The target is a bacterial META domain protein: MRWMATLLMVCALATGCESDKDNGGGGKLVGTKWRLQAWSASSLDPTRFNITAEFGDAQISGTAAVNLYGGPYTASDGNFSVGDLYITQMAGSEAAMRAEAIYMDLLGQARHYEVTGTTLTLRNASHQTTLVFRSTGQKIPEF

The starting design is a 75-residue minibinder: QKIIYIDFGEGASDPDYRELIKYFFRIVAEDNNGRKFTLTEDNARKIIRYMKKKGFSDRKIKDFIEYLRRNAKQQ

Modelled complex:
């Protein structure tokens, strides 16, 4: 049995980043790109699939394993949500289609966000970590 | 939130089209606050500008805009 806190500790240990304890703003999302590394649905390993999120000023887009998705998001003071999402209708393997459904569901449940170093963490309304991403593009500089 | 399904047909498997469709989804979300999936004159101009910046030919740009016109109406 694994704890959600274990996933957070792995990120901190792997990066060696100094702790930034200021969670008031949640960190910067605009202009960032991410790939999914972990989720609360432990029966399927999300790193097997191309699950990504890219953030513009008020829009998210990416690949949800098989299909492309996008739509509006809000992020302020550690609070997060997505609006209605567009998604394409391509077919994929059963495992990939399951991964896509899990991801889209967890993304829709997200209510809190935190960026620390090269990690983006999304949490549900109960503050439970549900999605953990690693940076894949323009990184926030470490200083 | 709702999931709005968009049928892009076989074109959605083309690697160049996949990147352009992701960008188009961002533009639609930006312009209409995500409430309406349509190809507008403004959206078309933004896509054309983006494709020119990425070095796509005029023919590829024309083909992609026509592709969007076909699919945008079915949603």
């Amino acid at each position: 049995m694994r704890w959600m806190a274990t996933l957070l500790m792995v990120c901190a240990l792997a990066t060696g980043c100094e702790s930034d304890k200021d969670n008031g703003g949640g960190g910067k999302l605009v202009g960032t790109k991410w790939r999914l590394q972990a989720w609360s649905a432990s029966s399927l390993d999300p790193t097997r699939f191309n699950i990504t999120a890219e953030f513009g000023d008020a829009q998210i887009s990416g690949t949800a394993a098989v299909n492309l998705y996008g739509g509006p998001y809000t992020a302020s003071d550690g609070n997060f949500s997505v609006g209605d999402l567009y998604i394409t209708q391509m077919a994929g393997s059963e495992a990939a289609m399951r991964a896509e459904a899990i991801y889209m569901d967890l993304l829709g449940q997200a209510r809190h966000y935190e960026v620390t170093g090269t990690t983006l963490t999304l949490r549900n309304a109960s503050h439970q970590t549900t999605l953990v991403f690693r940076s894949t593009g323009q990184k926030i500089p470490e200083f | 939130q709702k999931i709005i399904y968009i049928d892009f047909g076989e074109g959605a498997s083309d690697p160049d089209y996949r990147e352009l469709i992701k960008y188009f989804f961002r533009i639609v979300a930006e312009d209409n606050n995500g409430r309406k999936f349509t190809l507008t004159e403004d959206n078309a101009r933004k896509i054309i500008r983006y494709m020119k910046k990425k070095g796509f030919s005029d023919r590829k740009i024309k083909d992609f805009i026509e592709y969007l016109r076909r699919n945008a109406k079915q949603q």

The binder's first strand pairs, backbone to backbone, with target Leu85 and Ile87. Its first helix lies across the neighbouring sheet, where binder Phe25 touches target Leu68, Tyr69, Gly70 and Tyr86 through Thr88. Every structure and effect on binding here is computed, not measured.

Each variant mutates the incumbent, the best design so far. Mutated residues belong to the binder, and the residues they touch belong to the target.

## Variant 1

In S13V/R26E/A29G/F37L, Ser13 grazed Met90, Arg26 touched Gln59 and Ser61, Ala29 met Gly71 and Pro72, and Phe37 met Tyr86. Which way would binding move?

Prediction: Sharply downward, with no reliable pose. Charge reversal or a helix-loosening glycine could be responsible.

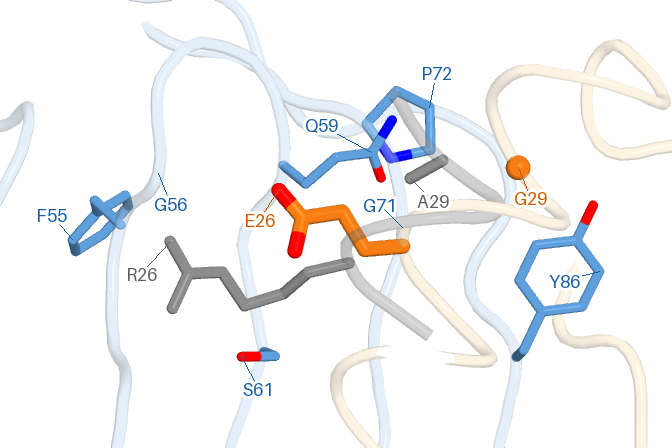
R26E and A29G near target Gln59, Ser61, Gly71 and Pro72, with old side chains gray, new ones orange and target residues blue. Throughout, dashed lines are the polar contacts of just the one model drawn; the text counts only contacts that most of the models share.

## Variant 2

F25Y/R26K/N33R/G34N changes the central Phe25 and its neighbour Arg26. Asn33 had no steady contact, and Gly34 grazed Tyr86. How does binding change?

Prediction: It erodes greatly, and no trustworthy pose emerges. Phe25's snug site may lack room for a hydroxyl, though that change is not isolated.

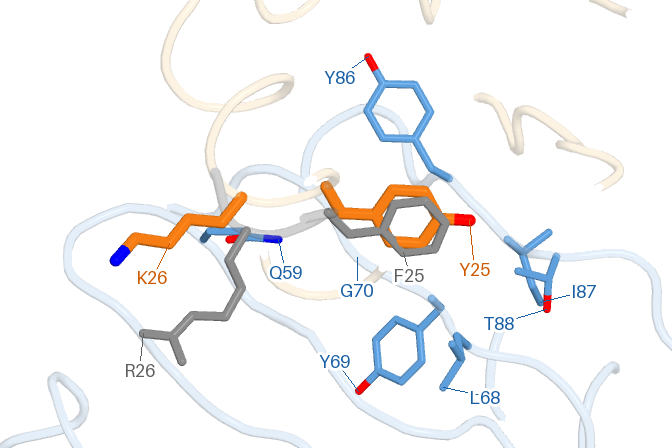
F25Y and R26K with target Gln59, Leu68 and Tyr86.

## Variant 3

In Y5S/K22L/F37M, Tyr5 touched Ile87 and Gln89, Lys22 formed a salt bridge with Glu54, and Phe37 met Tyr86. Does the variant hold on as well?

Prediction: No, less well. Ser5 loses Ile87, Leu22 gives up the bridge while touching Ser61, Gly62 and Leu68, and Met37 keeps Tyr86. Losing two aromatic rings may weaken packing.

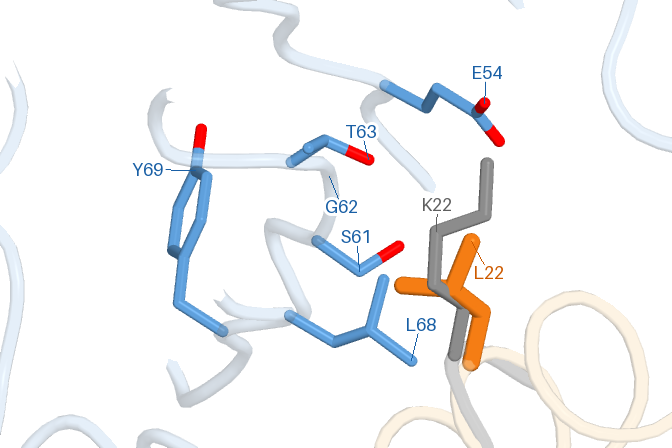
K22L with target Glu54, Gly62 and Leu68.

## Variant 4

In R18S/G34W/F37M, Arg18 touched Leu68 and hydrogen-bonded to Val66's backbone, while Gly34 and Phe37 bordered Tyr86. Is it true that variant and incumbent bind about equally?

Prediction: False; the variant binds worse. Trp34 adds contacts with Pro72 and Tyr86, but Ser18 loses the hydrogen bond and binder Ala29 leaves Gly71. The bulky ring may displace the helix.

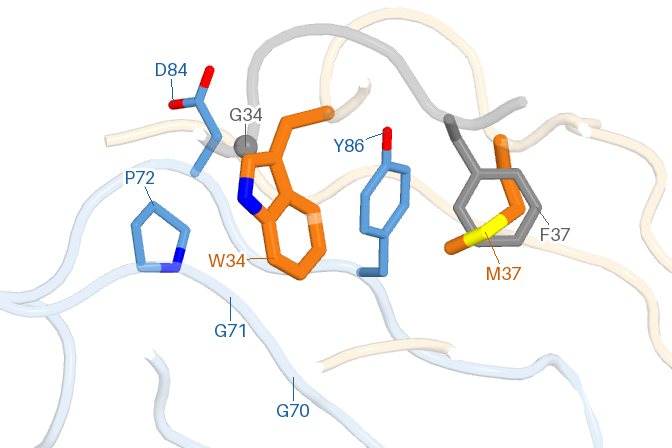
G34W and F37M with target Pro72 and Tyr86.

## Variant 5

In I4V/Y5K/R35G, Ile4 paired with Leu85 and Ile87, Tyr5 touched Ile87 and Gln89, and Arg35 had no steady partner. Stronger binder, weaker binder, or no change?

Prediction: Stronger, making this the incumbent. Val4 preserves the pairing, Lys5 keeps only Gln89, and Gly35 grazes Asp84 and Tyr86. Binder Gln1 gains a hydrogen bond to Val82's backbone. Valine suits strands and glycine may relax the loop, but credit cannot be assigned.

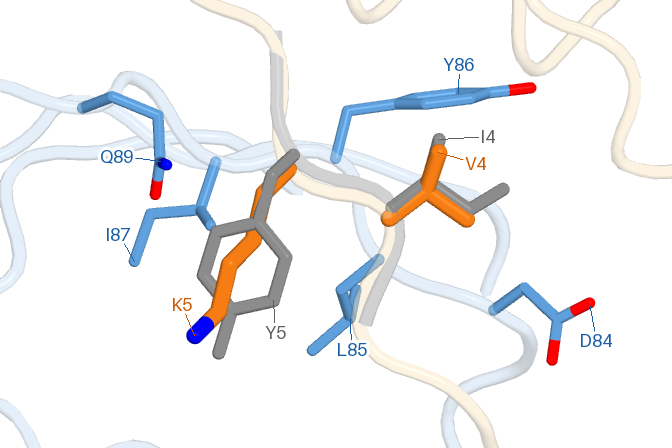
I4V and Y5K with target Leu85, Ile87 and Gln89.

## Variant 6

In K22L/A29L/K36E, Lys22 bridged to Glu54, Ala29 touched Gln59, Gly71 and Pro72, and Lys36 grazed Tyr86. Where would binding go?

Prediction: Far down. The bridge disappears, Leu29 trades Pro72 for Gly70 and Tyr86, and binder Phe25 loses Ile87 and Thr88. A larger residue at 29 may pry the helix away.

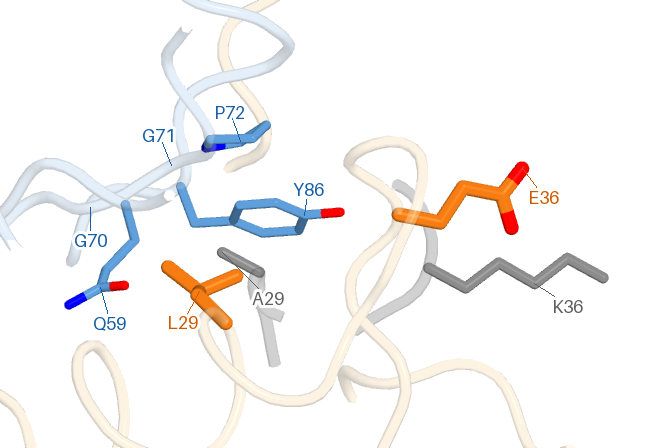
A29L and K36E with target Gly71, Pro72 and Tyr86.

## Variant 7

In D7N/F8L/A29N, Asp7 grazed Gln89, Phe8 rested on Thr88, and Ala29 touched Gln59, Gly71 and Pro72. What happens to binding?

Prediction: It erodes. Asn7 gains a backbone hydrogen bond to Gln89 and Leu8 keeps Thr88, but Asn29 retains only Pro72. Binder Phe25 loses Ile87, again suggesting crowding at 29.

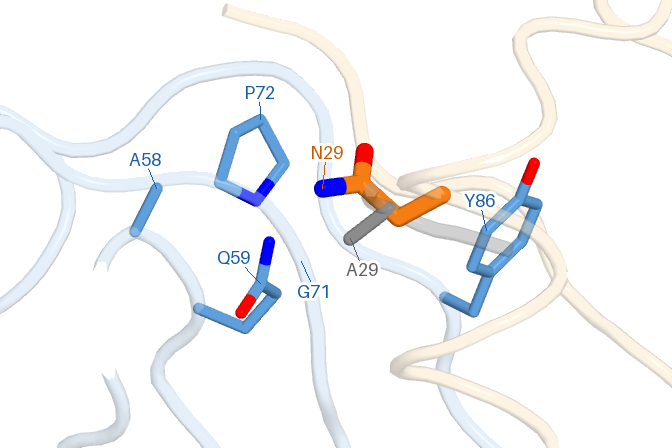
A29N with target Gln59, Gly71 and Pro72.

## Variant 8

In I3Y/A12Q/I21Y/E30S, Ile3 touched Leu85 and Ile87, Ala12 met Met90, Ile21 met Leu68, and Glu30 met Gln59. Does the grip last?

Prediction: No, it is far weaker, with no dependable pose. The tyrosines may be too bulky for these aliphatic sites.

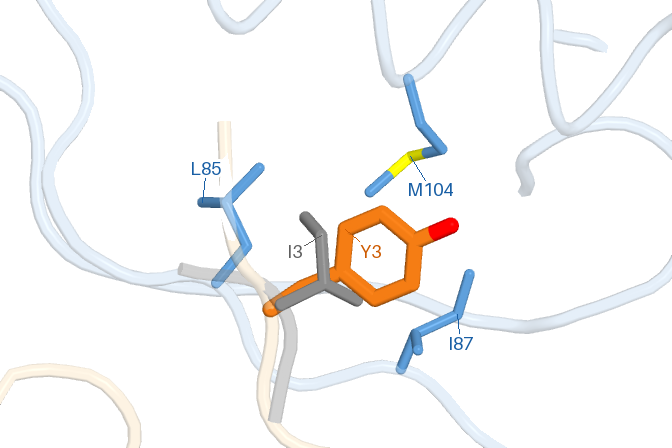
I3Y with target Leu85, Ile87 and Met104.

## Variant 9

In Q1M/R18Q/K22L/V28Q, Gln1 touched Gly83 and hydrogen-bonded to Val82, Arg18 met Leu68, Lys22 bridged to Glu54, and Val28 met Tyr86. Would "about equal" describe the result?

Prediction: No; the variant binds better and becomes the incumbent. Met1 nestles against Val82, Leu85 and Gly108, plausibly a good hydrophobic fit. Gln18 and Leu22 touch Leu68, Gln28 keeps Tyr86, and binder Glu30 gains a hydrogen bond to Gln59. The salt bridge appears dispensable, though K22L also featured in two losing variants.

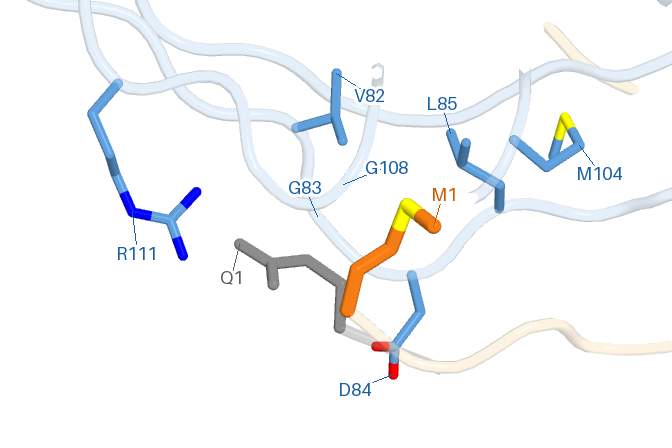
Q1M with target Val82, Leu85 and Gly108.

## Variant 10

In I6L/A29N/Q75M, Ile6 touched Tyr86 and paired with Ile87, Ala29 touched Gln59, Gly71 and Pro72, and Gln75 hydrogen-bonded to Gln89. Which bin fits: stronger, weaker or unchanged?

Prediction: Much weaker. Leu6 adds backbone pairing with Gln89, but Asn29 only grazes Gln59, Met75 has no steady contact, and binder Glu30 loses Gln59. Those losses probably outweigh the gain.

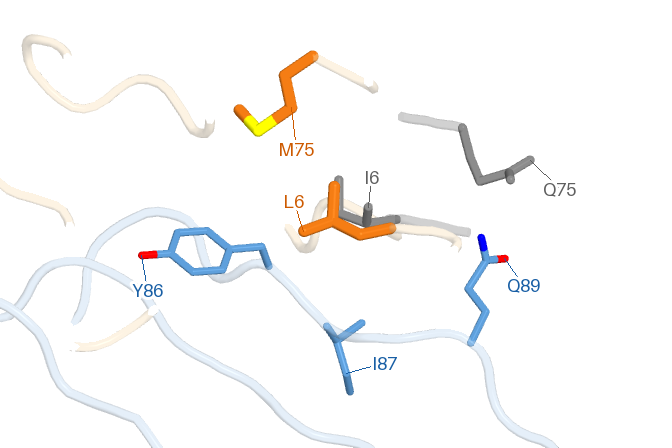
I6L and Q75M with target Tyr86, Ile87 and Gln89.

## Variant 11

In K5E/R26Y/E30I, Lys5 touched Gln89, Arg26 hydrogen-bonded to Ser61, and Glu30 to Gln59. In which direction would binding shift?

Prediction: Steeply downward. Glu5 gains a hydrogen bond to Gln89, but Tyr26 keeps only Gln59 and Ile30 has no steady partner. This polar patch seems to prefer long, polar side chains.

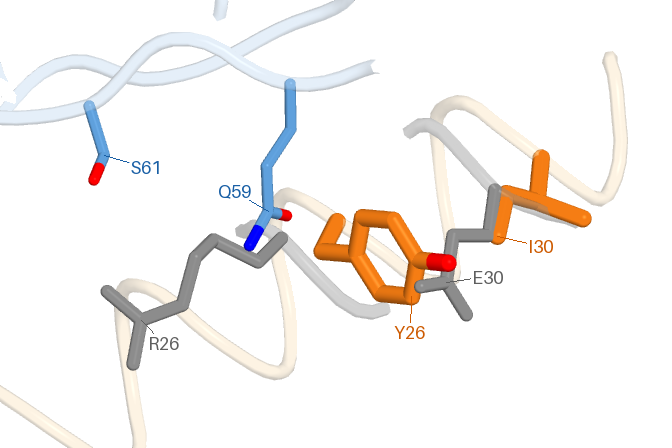
R26Y and E30I with target Gln59 and Ser61.

## Variant 12

In E10D/R26H/D42K/A44E, only Arg26 had steady contacts, with Gln59 and Ser61. What is the effect on binding?

Prediction: It weakens. His26 hydrogen-bonds to Gln59 but misses Ser61, while binder Glu30 loses Gln59. Histidine may be too short, although the other mutations could act indirectly.

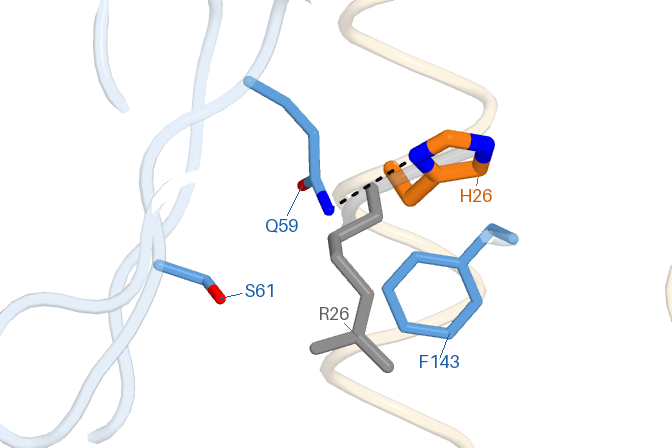
R26H with target Gln59 and Ser61.

## Variant 13

In I3Q/K5Q/I6L/F8Y, Ile3 touched Ile87, Lys5 met Gln89, Ile6 met Tyr86, and Phe8 met Thr88. Is the target held as firmly?

Prediction: No, far less firmly. Gln3 shifts to Met104, Tyr8 loses steady contact, and binder Phe25 leaves Ile87 and Thr88. Although Leu6 extends the pairing, added polarity probably disrupts the hydrophobic packing.

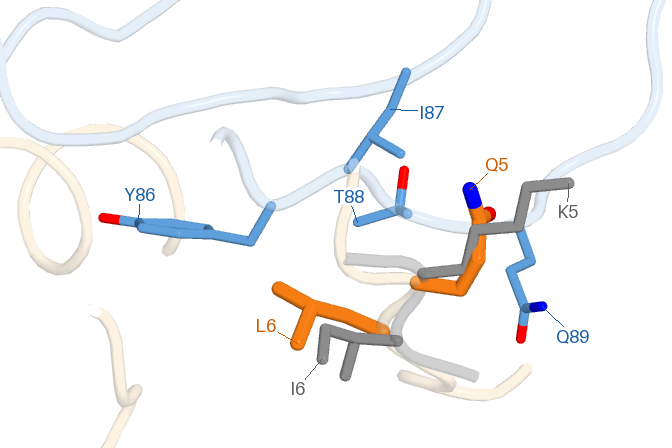
I6L and K5Q with target Tyr86, Ile87 and Gln89.

## Variant 14

M1Q/V4I/K5Y/D14T restores three starting residues. Met1 touched Val82, Leu85 and Gly108, Val4 paired with the target strand, Lys5 met Gln89, and Asp14 had no steady partner. True or false: binding stays level?

Prediction: False; it is much worse. Pairing persists and Tyr5 regains Ile87, but Gln1 trades Leu85 and Gly108 for Gly83 and Asp84. This fits a role for methionine without isolating it.

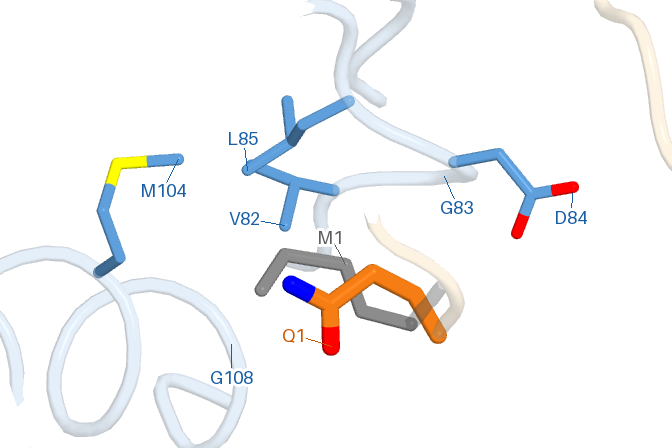
M1Q with target Val82, Leu85 and Gly108.

## Variant 15

In I6K/I21A/A29I, Ile6 touched Tyr86, Ile21 met Leu68, and Ala29 touched Gln59, Gly71 and Pro72. Does this count as stronger, weaker or unchanged?

Prediction: Far weaker, with no convincing pose. Burying a charge, shrinking a hydrophobic side chain and crowding position 29 are all plausible causes.

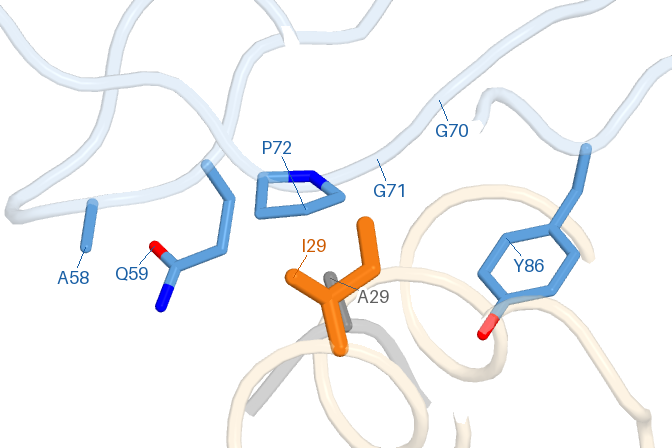
A29I laid onto the earlier design's pose, with target Gln59, Gly71 and Pro72.

## Variant 16

In K5V/F8V/L22M, Lys5 touched Gln89, Phe8 met Thr88, and Leu22 met Gly62 and Leu68. Would binding rise, fall or stay flat?

Prediction: It falls sharply. All three positions keep their partners, though binder Glu30 loses Gln59. The contacts do not explain so large a drop.

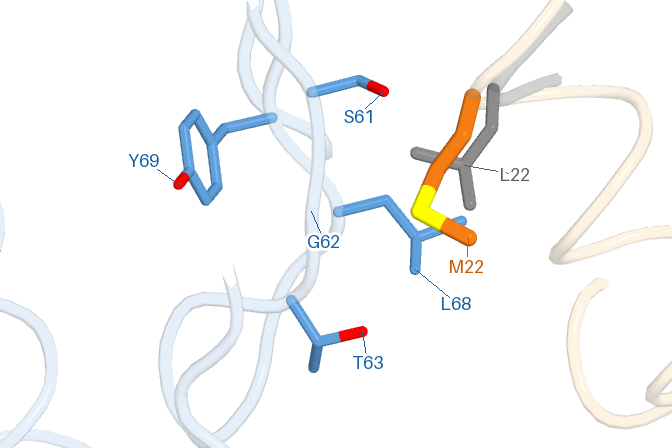
L22M with target Gly62 and Leu68.

## Variant 17

In K2Y/Q18R/R26M, Lys2 touched Asp84 and paired with Leu85, Gln18 met Leu68, and Arg26 hydrogen-bonded to Ser61. How does binding respond?

Prediction: It erodes severely. Tyr2 keeps its contacts and Arg18 hydrogen-bonds to Thr63, but Met26 loses Ser61 and binder Glu30 loses its hydrogen bond. Disturbing that polar patch, or removing a positive charge beside Asp84, may be the cost.

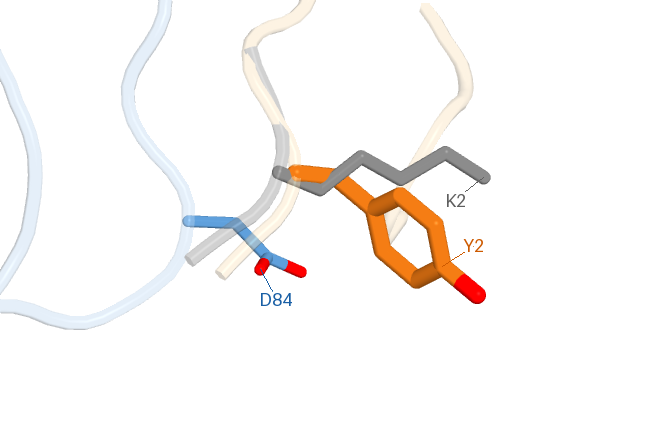
K2Y with target Asp84.

## What the target wants

The best design is variant 9, carrying I4V/Y5K/R35G and Q1M/R18Q/K22L/V28Q. It has a confidently modelled interface and is predicted to bind far better than the start.

Its sequence is: MKIVKIDFGEGASDPDYQELILYFFRIQAEDNNGGKFTLTEDNARKIIRYMKKKGFSDRKIKDFIEYLRRNAKQQ

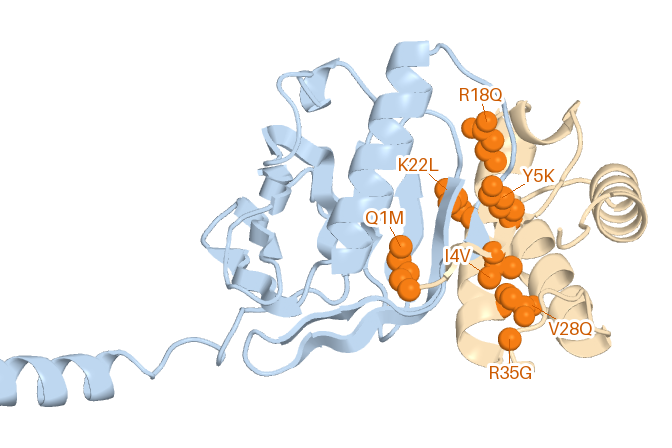
The final complex, with the target pale blue, the binder pale orange and side chains that differ from the start as orange spheres.

Because mutations always came in groups, preferences at single positions are inferences. The predictions favor a binder strand paired with target Leu85 and Ile87, with hydrophobic Met1 at its tip, branched side chains at 3, 4 and 6, and lysines at 2 and 5. Binder Phe8 and Phe37 cover target Thr88 and Tyr86.

On the binder's helix, they favor Phe25 at the centre, aliphatic Ile21 and Leu22 over target Leu68, and small Ala29 against target Gly71 and Pro72. Binder Arg26, Glu30 and Gln75 supply hydrogen bonds to target Ser61, Gln59 and Gln89, respectively.

They disfavor replacing binder Arg26 or Ala29, even with lysine or glycine, and putting polar groups at binder positions 3, 6, 8 or 25. An extra contact is no reason in itself to keep a mutation, since several variants gain one while predicted binding falls.